# Substitutions in a minibinder against the iron-sulfur cluster assembly enzyme ISCU

Target, ISCU: MMAAPGAGRLRRAASALLLQSPRLPARELSAPARLYHKKVVDHYENPRNVGSLDKTSKNVGTGLVGAPACGDVMKLQIQVDEKGKIVDARFKTFGCGSAIASSSLATEWVKGKTVEEALTIKNTDIAKELCLPPVKLHCSMLAEDAIKAALADYKLKQEPKKGEAEKK

Starting binder: GPDSEAEDEAIARRIAPSIARFVERRLKRPVEGLTIELEIEGDFVDIDVWENGVLLLANILRIKPDDEVEPNPYDIDPPFFFLNINQ

Computed backbone of the complex, before any changes:
Amino acid sequence: MMAAPGAGRLRRAASALLLQSPRLPARELSAPARLYHKKVVDHYENPRNVGSLDKTSKNVGTGLVGAPACGDVMKLQIQVDEKGKIVDARFKTFGCGSAIASSSLATEWVKGKTVEEALTIKNTDIAKELCLPPVKLHCSMLAEDAIKAALADYKLKQEPKKGEAEKK
Amino acid sequence: GPDSEAEDEAIARRIAPSIARFVERRLKRPVEGLTIELEIEGDFVDIDVWENGVLLLANILRIKPDDEVEPNPYDIDPPFFFLNINQ
């Protein structure tokens, strides 16, 4: 781009609009970051796997879950290969920093696992890794629920003849 | 199901103007030329905004009783910094 003598100021403005990470430091540091453990802040400032997968694909499972007590909503999606291995995972969250971190960590942990291995991930494992305080434990529970919902959706797509949703 | 799909389509039609305004404010450009995919889940709408295969915005918004949408206070959209400086 332009390399004028004031390029630092111009480059900073242009770079901030085009090339900065999705998490602007000043805006996100204005949230109460000091109330969160550094691992939560890392996931909050550098969320992994934000985005979407095609939910109509037979190989994609989608879990969309909510927590009425705190107003959090998580969407977690997995893409599973022919051997039952999770090769991609994506998330979106409407919620607090702990909810964001829980879903971000969940996507990291399910990648590379089989469907059966991912089912063993528990909210207590997530809460321990993120050092969640007691008042935020429901965020890890919601992340476990999101994983289970995505895996259940995937499994239903593999069994069209016996889908329980079709019976009810 | 069929009934829930019809209800979701009706909700989507009602909130579409608010979604368009949100997208235009966030991306600082008109929505023309963008593909906006949405899915209704209760009081929330999940949106993805694409241009030429590039995801420009991904958000879960709360649907208010007046059919206006509002973003997560923490605002974890993917690459917001890809907003065009020509706007």
């Amino acid at each position: 781009m332009m390399a004028a003598p004031g390029a630092g100021r111009l480059r900073r403005a242009a770079s901030a609009l085009l090339l900065q990470s999705p998490r602007l430091p000043a805006r996100e540091l204005s949230a109460p970051a000091r109330l969160y453990h550094k691992k939560v802040v890392d996931h909050y400032e550098n969320p992994r796997n934000v985005g979407s997968l095609d939910k109509t694909s037979k190989n994609v499972g989608t879990g969309l879950v909510g927590a009425p007590a705190c107003g959090d909503v998580m969407k977690l999606q997995i893409q599973v290969d022919e051997k039952g291995k999770i090769v991609d995972a994506r998330f979106k969250t409407f919620g607090c920093g702990s909810a964001i971190a829980s879903s971000s960590l969940a996507t990291e942990w399910v990648k590379g696992k089989t469907v059966e291995e991912a089912l063993t991930i528990k909210n207590t494992d997530i809460a321990k890794e993120l050092c969640l305080p007691p008042v935020k434990l429901h965020c890890s529970m919601l992340a476990e629920d999101a994983i289970k919902a995505a895996l259940a959706d995937y499994k239903l797509k593999q069994e069209p003849k016996k889908g329980e949703a079709e019976k009810k | 199901g069929p009934d829930s799909e019809a209800e979701d389509e009706a909700i989507a039609r009602r909130i579409a103007p608010s979604i368009a305004r949100f997208v235009e404010r966030r991306l600082k450009r008109p929505v023309e030329g963008l593909t906006i995919e949405l899915e209704i889940e209760g009081d929330f709408v999940d949106i993805d905004v694409w241009e030429n295969g590039v995801l420009l915005l991904a958000n879960i918004l709360r649907i208010k009783p007046d059919d206006e949408v509002e973003p997560n206070p923490y605002d974890i959209d993917p690459p917001f910094f890809f907003l065009n400086i020509n706007q």

All structures and binding changes described here are computed predictions, not laboratory measurements.

## L to Q at position 55, Y to I at position 74

Per the model, binding moves upward from the starting design after these substitutions. On the binder's third strand, L55 only grazes target G51, whereas Q55 packs against it and hydrogen-bonds to target S52, including its backbone. In a binder loop, Y74 contacts target A31, Y44 and C96 and hydrogen-bonds to Y36; the smaller I74 keeps Y44 and reaches I100. The pose shifts, bringing binder I76 against target P47.

New polar bonds and nonpolar packing may both contribute. The variant becomes the parent.

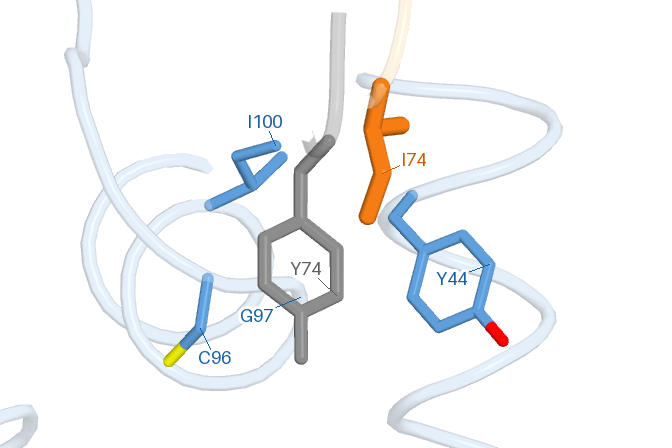
Y to I at position 74 near target Y44, C96, G97 and I100, with the old side chain gray, the new one orange and target residues blue. Each close-up shows one of several predicted models, with close polar atoms joined by dashes; the text follows the consensus of the predictions, so the two can differ.

## L to I at position 38, F to L at position 82

This pair makes for a much worse predicted binder than the parent. Neither position, in the binder's first strand and second helix respectively, steadily touches the target before or after. Yet the pose shifts, and binder Q55 and I76 lose target contacts, perhaps through altered packing within the binder.

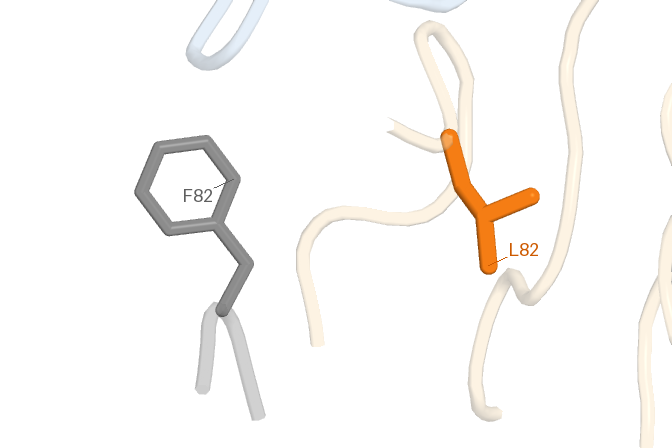
F to L at position 82, with no target residue close enough to draw.

## W to R at position 50, V to K at position 54, I to Q at position 60

Predicted binding deteriorates sharply with these substitutions, and the model cannot place the binder reliably. In the parent, strand residue I60 lies against target V73, K92 and F94, while binder W50 skims target S52 and binder V54 has no lasting contact. Polar glutamine probably suits the largely nonpolar patch poorly, but the added positive charges may also matter.

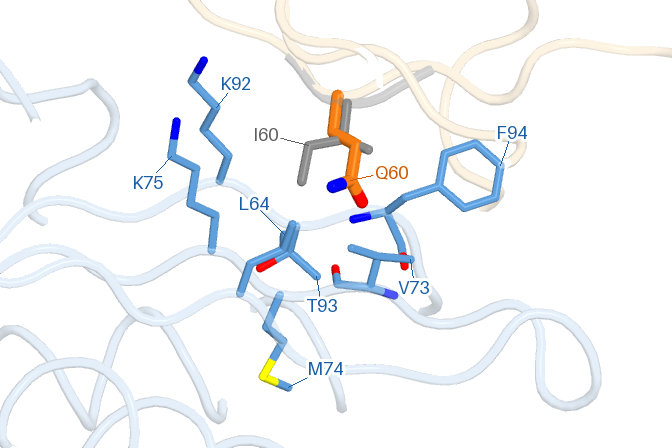
I to Q at position 60 near target V73, K92 and F94.

## R to F at position 29, I to P at position 60

These substitutions are expected to weaken the complex greatly, and no dependable pose emerges. Binder loop residue R29 has no regular target contact to lose. Proline at 60 removes isoleucine's branched side chain and a backbone hydrogen-bond donor, which could disrupt both packing and the strand, although its effect is not isolated.

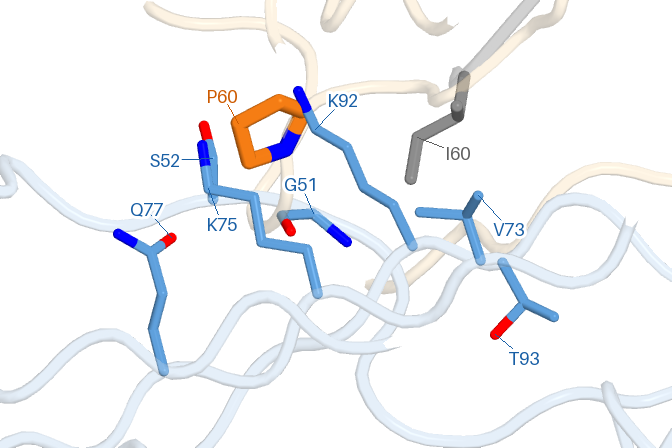
I to P at position 60 near target V73, K92 and T93.

## D to E at position 48

Modelled binding moves steeply downward with E48, leaving the pose uncertain. On the binder's second strand, D48 hydrogen-bonds to target S52 and forms a salt bridge with target K92. Glutamate keeps the charge but is a methylene longer, suggesting that this site requires a precise reach.

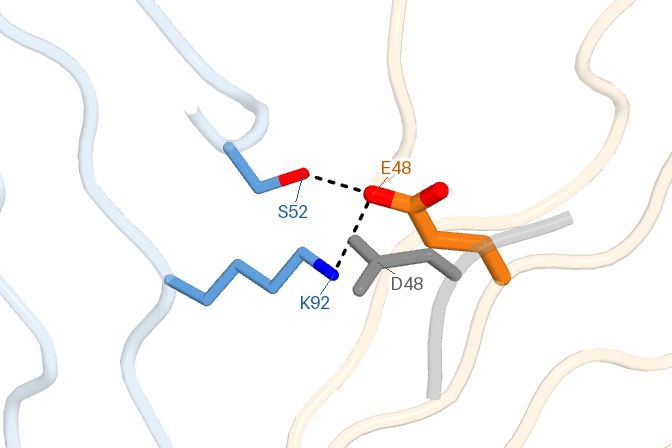
D to E at position 48 beside target S52 and K92.

## D to N at position 46

N46 makes for a far worse binder in the prediction, with no trustworthy placement. D46, on the same binder strand, packs against target K75 and K92 and forms salt bridges with both. Asparagine is similar in size but neutral, so the missing charge probably contributes.

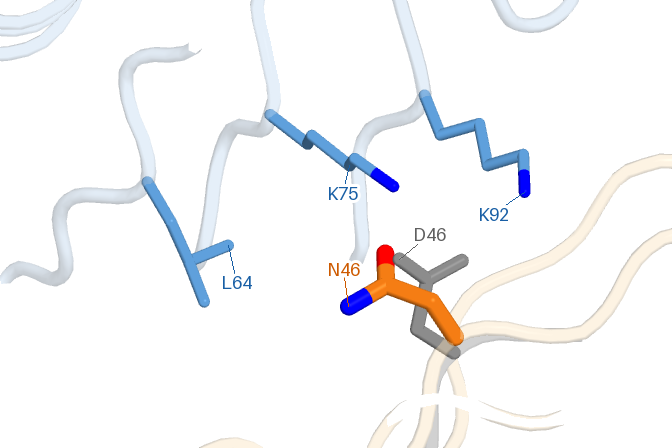
D to N at position 46 near target L64, K75 and K92.

## K to R at position 28

Computed binding deteriorates greatly with R28, and the binder adopts a different pose. Both side chains are positive, and neither holds a target contact from this binder loop. The contacts do not explain the result.

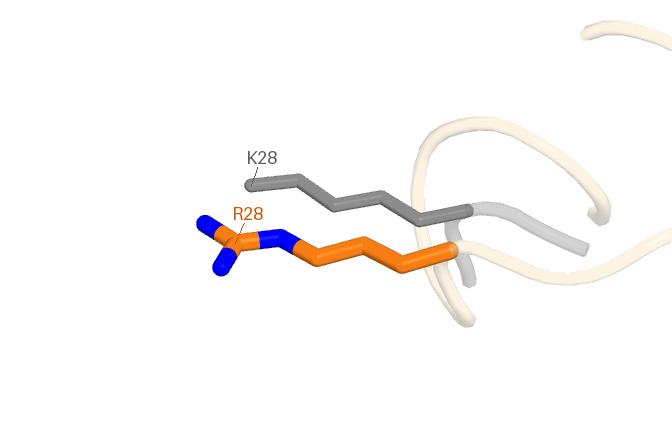
K to R at position 28, with no target residue in range.

## A to E at position 58

This substitution is expected to weaken the complex severely, and the binder's position becomes unclear. A58, on the binder's third strand, fits against target G51 and K92. Although glutamate could in principle pair with the lysine, it is probably too large for this space.

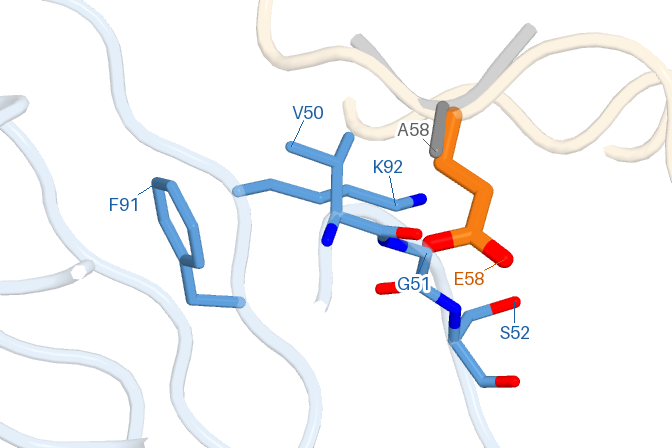
A to E at position 58 near target G51, S52 and K92.

## E to K at position 37, R to K at position 62

In the model, binding falls far below the parent's after these substitutions. Binder strand position 37 stays without steady contacts, and K62 rests on target F94 as R62 does. The pose shifts, however, and binder Q55 loses target G51 and S52 despite new contacts elsewhere. Reversing the charge at 37 may disfavor a lysine-rich target surface, but local contacts establish no cause.

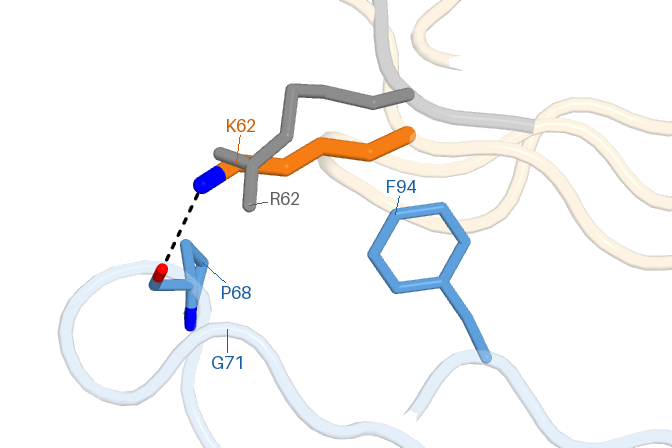
R to K at position 62 near target P68, G71 and F94.

## E to L at position 37, D to W at position 46, P to V at position 78

Together these make for a much poorer predicted binder, without a reliable pose. Bulky, neutral tryptophan cannot reproduce the salt bridges from binder D46 to target K75 and K92, a plausible cause given the result for N46. The variant also replaces binder loop residue P78, which touches target V50, and binder E37, which has no stable partner on the target.

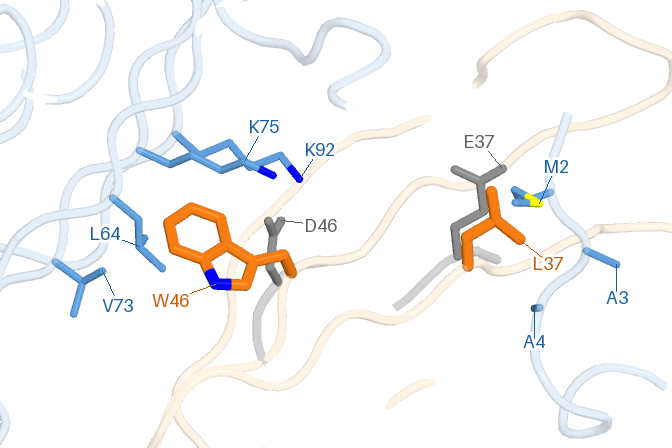
D to W at position 46 and E to L at position 37, with target L64, V73, K75 and K92.

## K to G at position 28

Predicted binding deteriorates markedly with G28, and the binder docks differently. Like lysine, glycine makes no persistent target contact here. Since arginine also changes the pose, the binder loop may be sensitive in ways the contacts do not reveal.

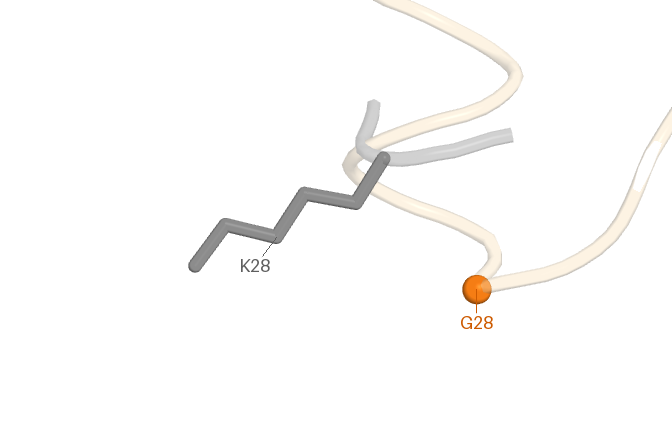
K to G at position 28, with no target residue nearby to show.

## A to G at position 20, K to P at position 28, P to L at position 71

This combination is expected to weaken the complex, again with a different pose. Binder positions 20 and 28 still lack steady contacts, and loop position 71 only brushes target F94 before and after. Glycine could loosen the binder's first helix, and exchanging prolines could reshape its loops.

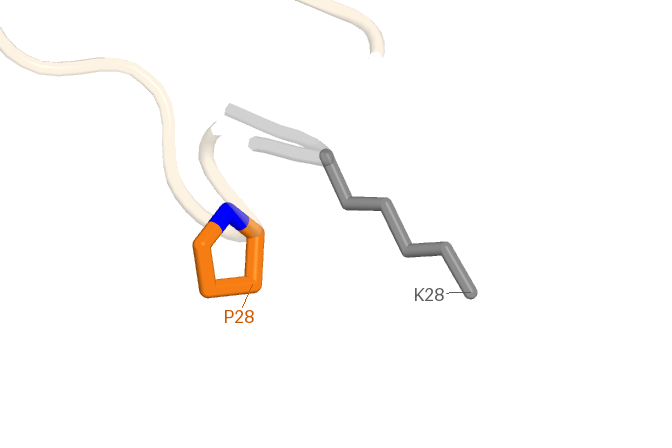
K to P at position 28, too far from the target for any of its residues to appear.

## E to K at position 37, D to P at position 46, Q to L at position 55

Modelled binding moves downward after these substitutions. Binder P46 still touches target K75 but loses K92 and the salt bridges. Binder L55 keeps target G51 without bonding to S52, and binder K37 makes no steady contact.

In the shifted pose, binder E39 pairs with target K75. This may partly replace D46 and explain why the decline is milder than with N46.

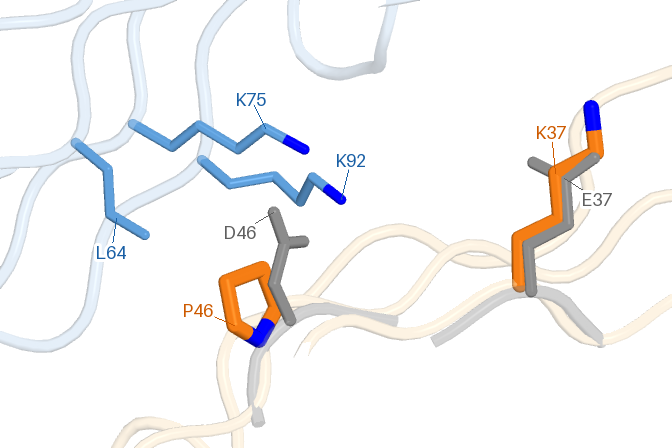
D to P at position 46 and E to K at position 37, with target L64, K75 and K92.

## N to S at position 72

S72 makes for a better predicted binder than the parent. In the binder loop, N72 packs against target F94 and hydrogen-bonds to the backbone of G95. Serine keeps F94 and, as the pose shifts, bonds to the backbone of target T93 instead. Its shorter polar side chain may let the loop settle more comfortably. This variant is the new parent.

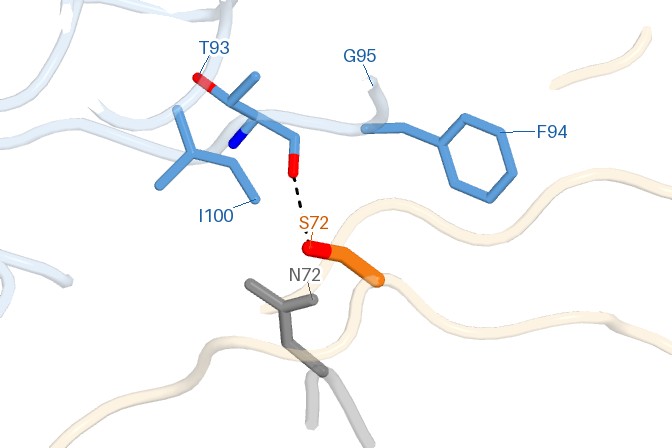
N to S at position 72 near target T93, F94, G95 and I100.

## A to G at position 58, I to L at position 74

Computed binding deteriorates heavily with this pair, and no convincing pose remains. In the current parent, binder A58 contacts target G51 and K92, and binder I74 sits among target P47, V50, F91 and I100. Glycine removes a packing methyl group and leucine moves the side-chain branch; either could spoil the fit.

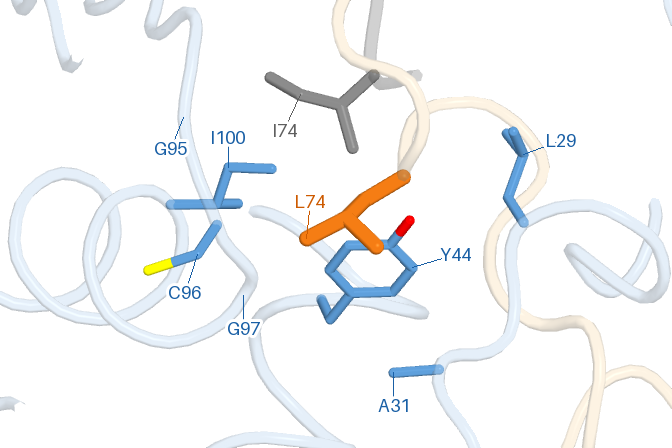
I to L at position 74 near target Y44, C96 and I100.

## E to F at position 41, D to Y at position 77, N to I at position 86

These substitutions are expected to strengthen the complex. On the binder's first strand, E41 touches only target L64, whereas F41 also covers V65 and V73. Binder loop residue D77 forms a salt bridge with target R23, which Y77 exchanges for glancing contact with L24 and V50. Binder helix position 86 has no steady contact either way.

The pose shifts, and binder A58 loses target K92. Broader hydrophobic packing by F41 is a likely benefit, though untested alone. All of these substitutions are carried forward.

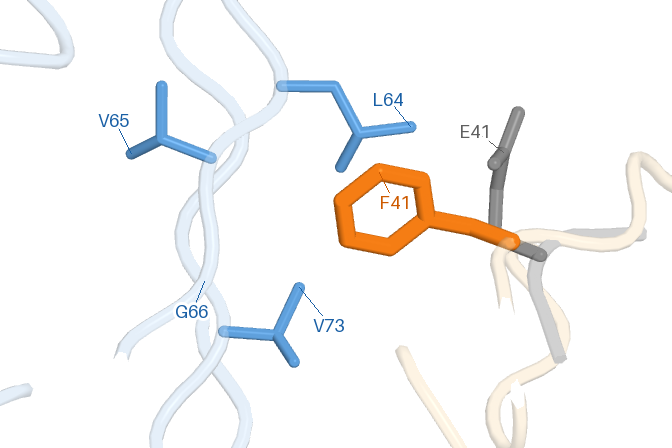
E to F at position 41 against target L64, V65, G66 and V73.

## T to S at position 35, F to L at position 41, I to L at position 74

Per the model, binding drops far below the parent's with this set. Binder L41 retains only target L64, and binder L74 makes just faint contacts where I74 packs against target Y44 and I100. Binder strand position 35 has no steady contact before or after. The pose shifts, and binder Q55 loses target G51 and its side-chain bond to S52. Reduced packing at 41 and 74 plausibly contributes.

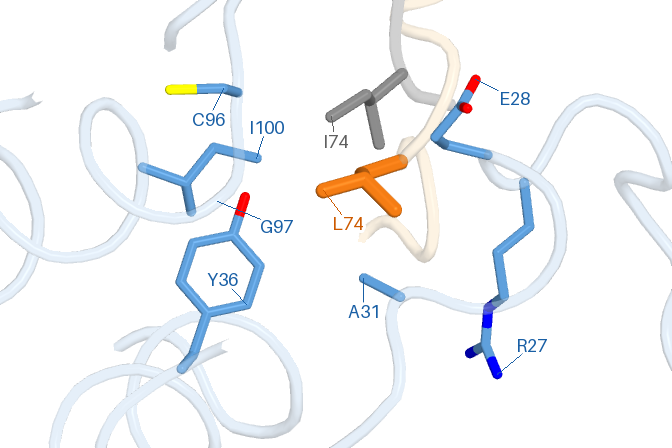
I to L at position 74 near target R27, Y36, G97 and I100.

## The resulting design and the target's preferences

The best design overall carries F41, Q55, S72, I74, Y77 and I86. It is predicted to bind far better than the starting design, with a confidently modelled interface.

Final binder: GPDSEAEDEAIARRIAPSIARFVERRLKRPVEGLTIELEIFGDFVDIDVWENGVQLLANILRIKPDDEVEPSPIDIYPPFFFLNIIQ

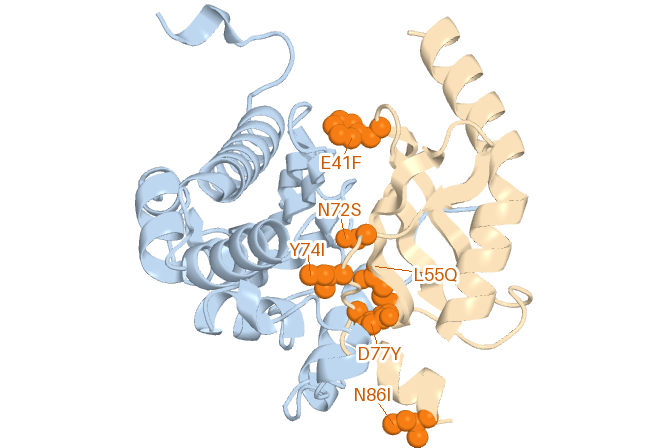
The final complex, with the target pale blue, the binder pale orange and side chains that differ from the start shown as orange spheres.

The predictions favor hydrophobic binder side chains along the target's strands: F41 on L64, V65 and V73, and F44 and I60 on V73 and F94. Binder I74 and I76 extend this packing to target Y44, P47, V50, F91 and I100. The support for F41, I60 and I74 comes from combined substitutions.

The favored polar contacts use short acidic side chains, binder D46 and D48, against target K75 and K92, while the backbone of binder I47 hydrogen-bonds to K92. Binder Q55 bonds to target S52, and the small S72 bonds to the target backbone, at G95 in the final complex.

The predictions disfavor neutralizing binder D46, lengthening D48 or putting a large charged residue in place of A58. Variants with leucine at 74, or glutamine or proline at 60, also fare poorly. Positions without target contacts need care too, since every replacement tried for binder K28 accompanies a different pose and weaker predicted binding.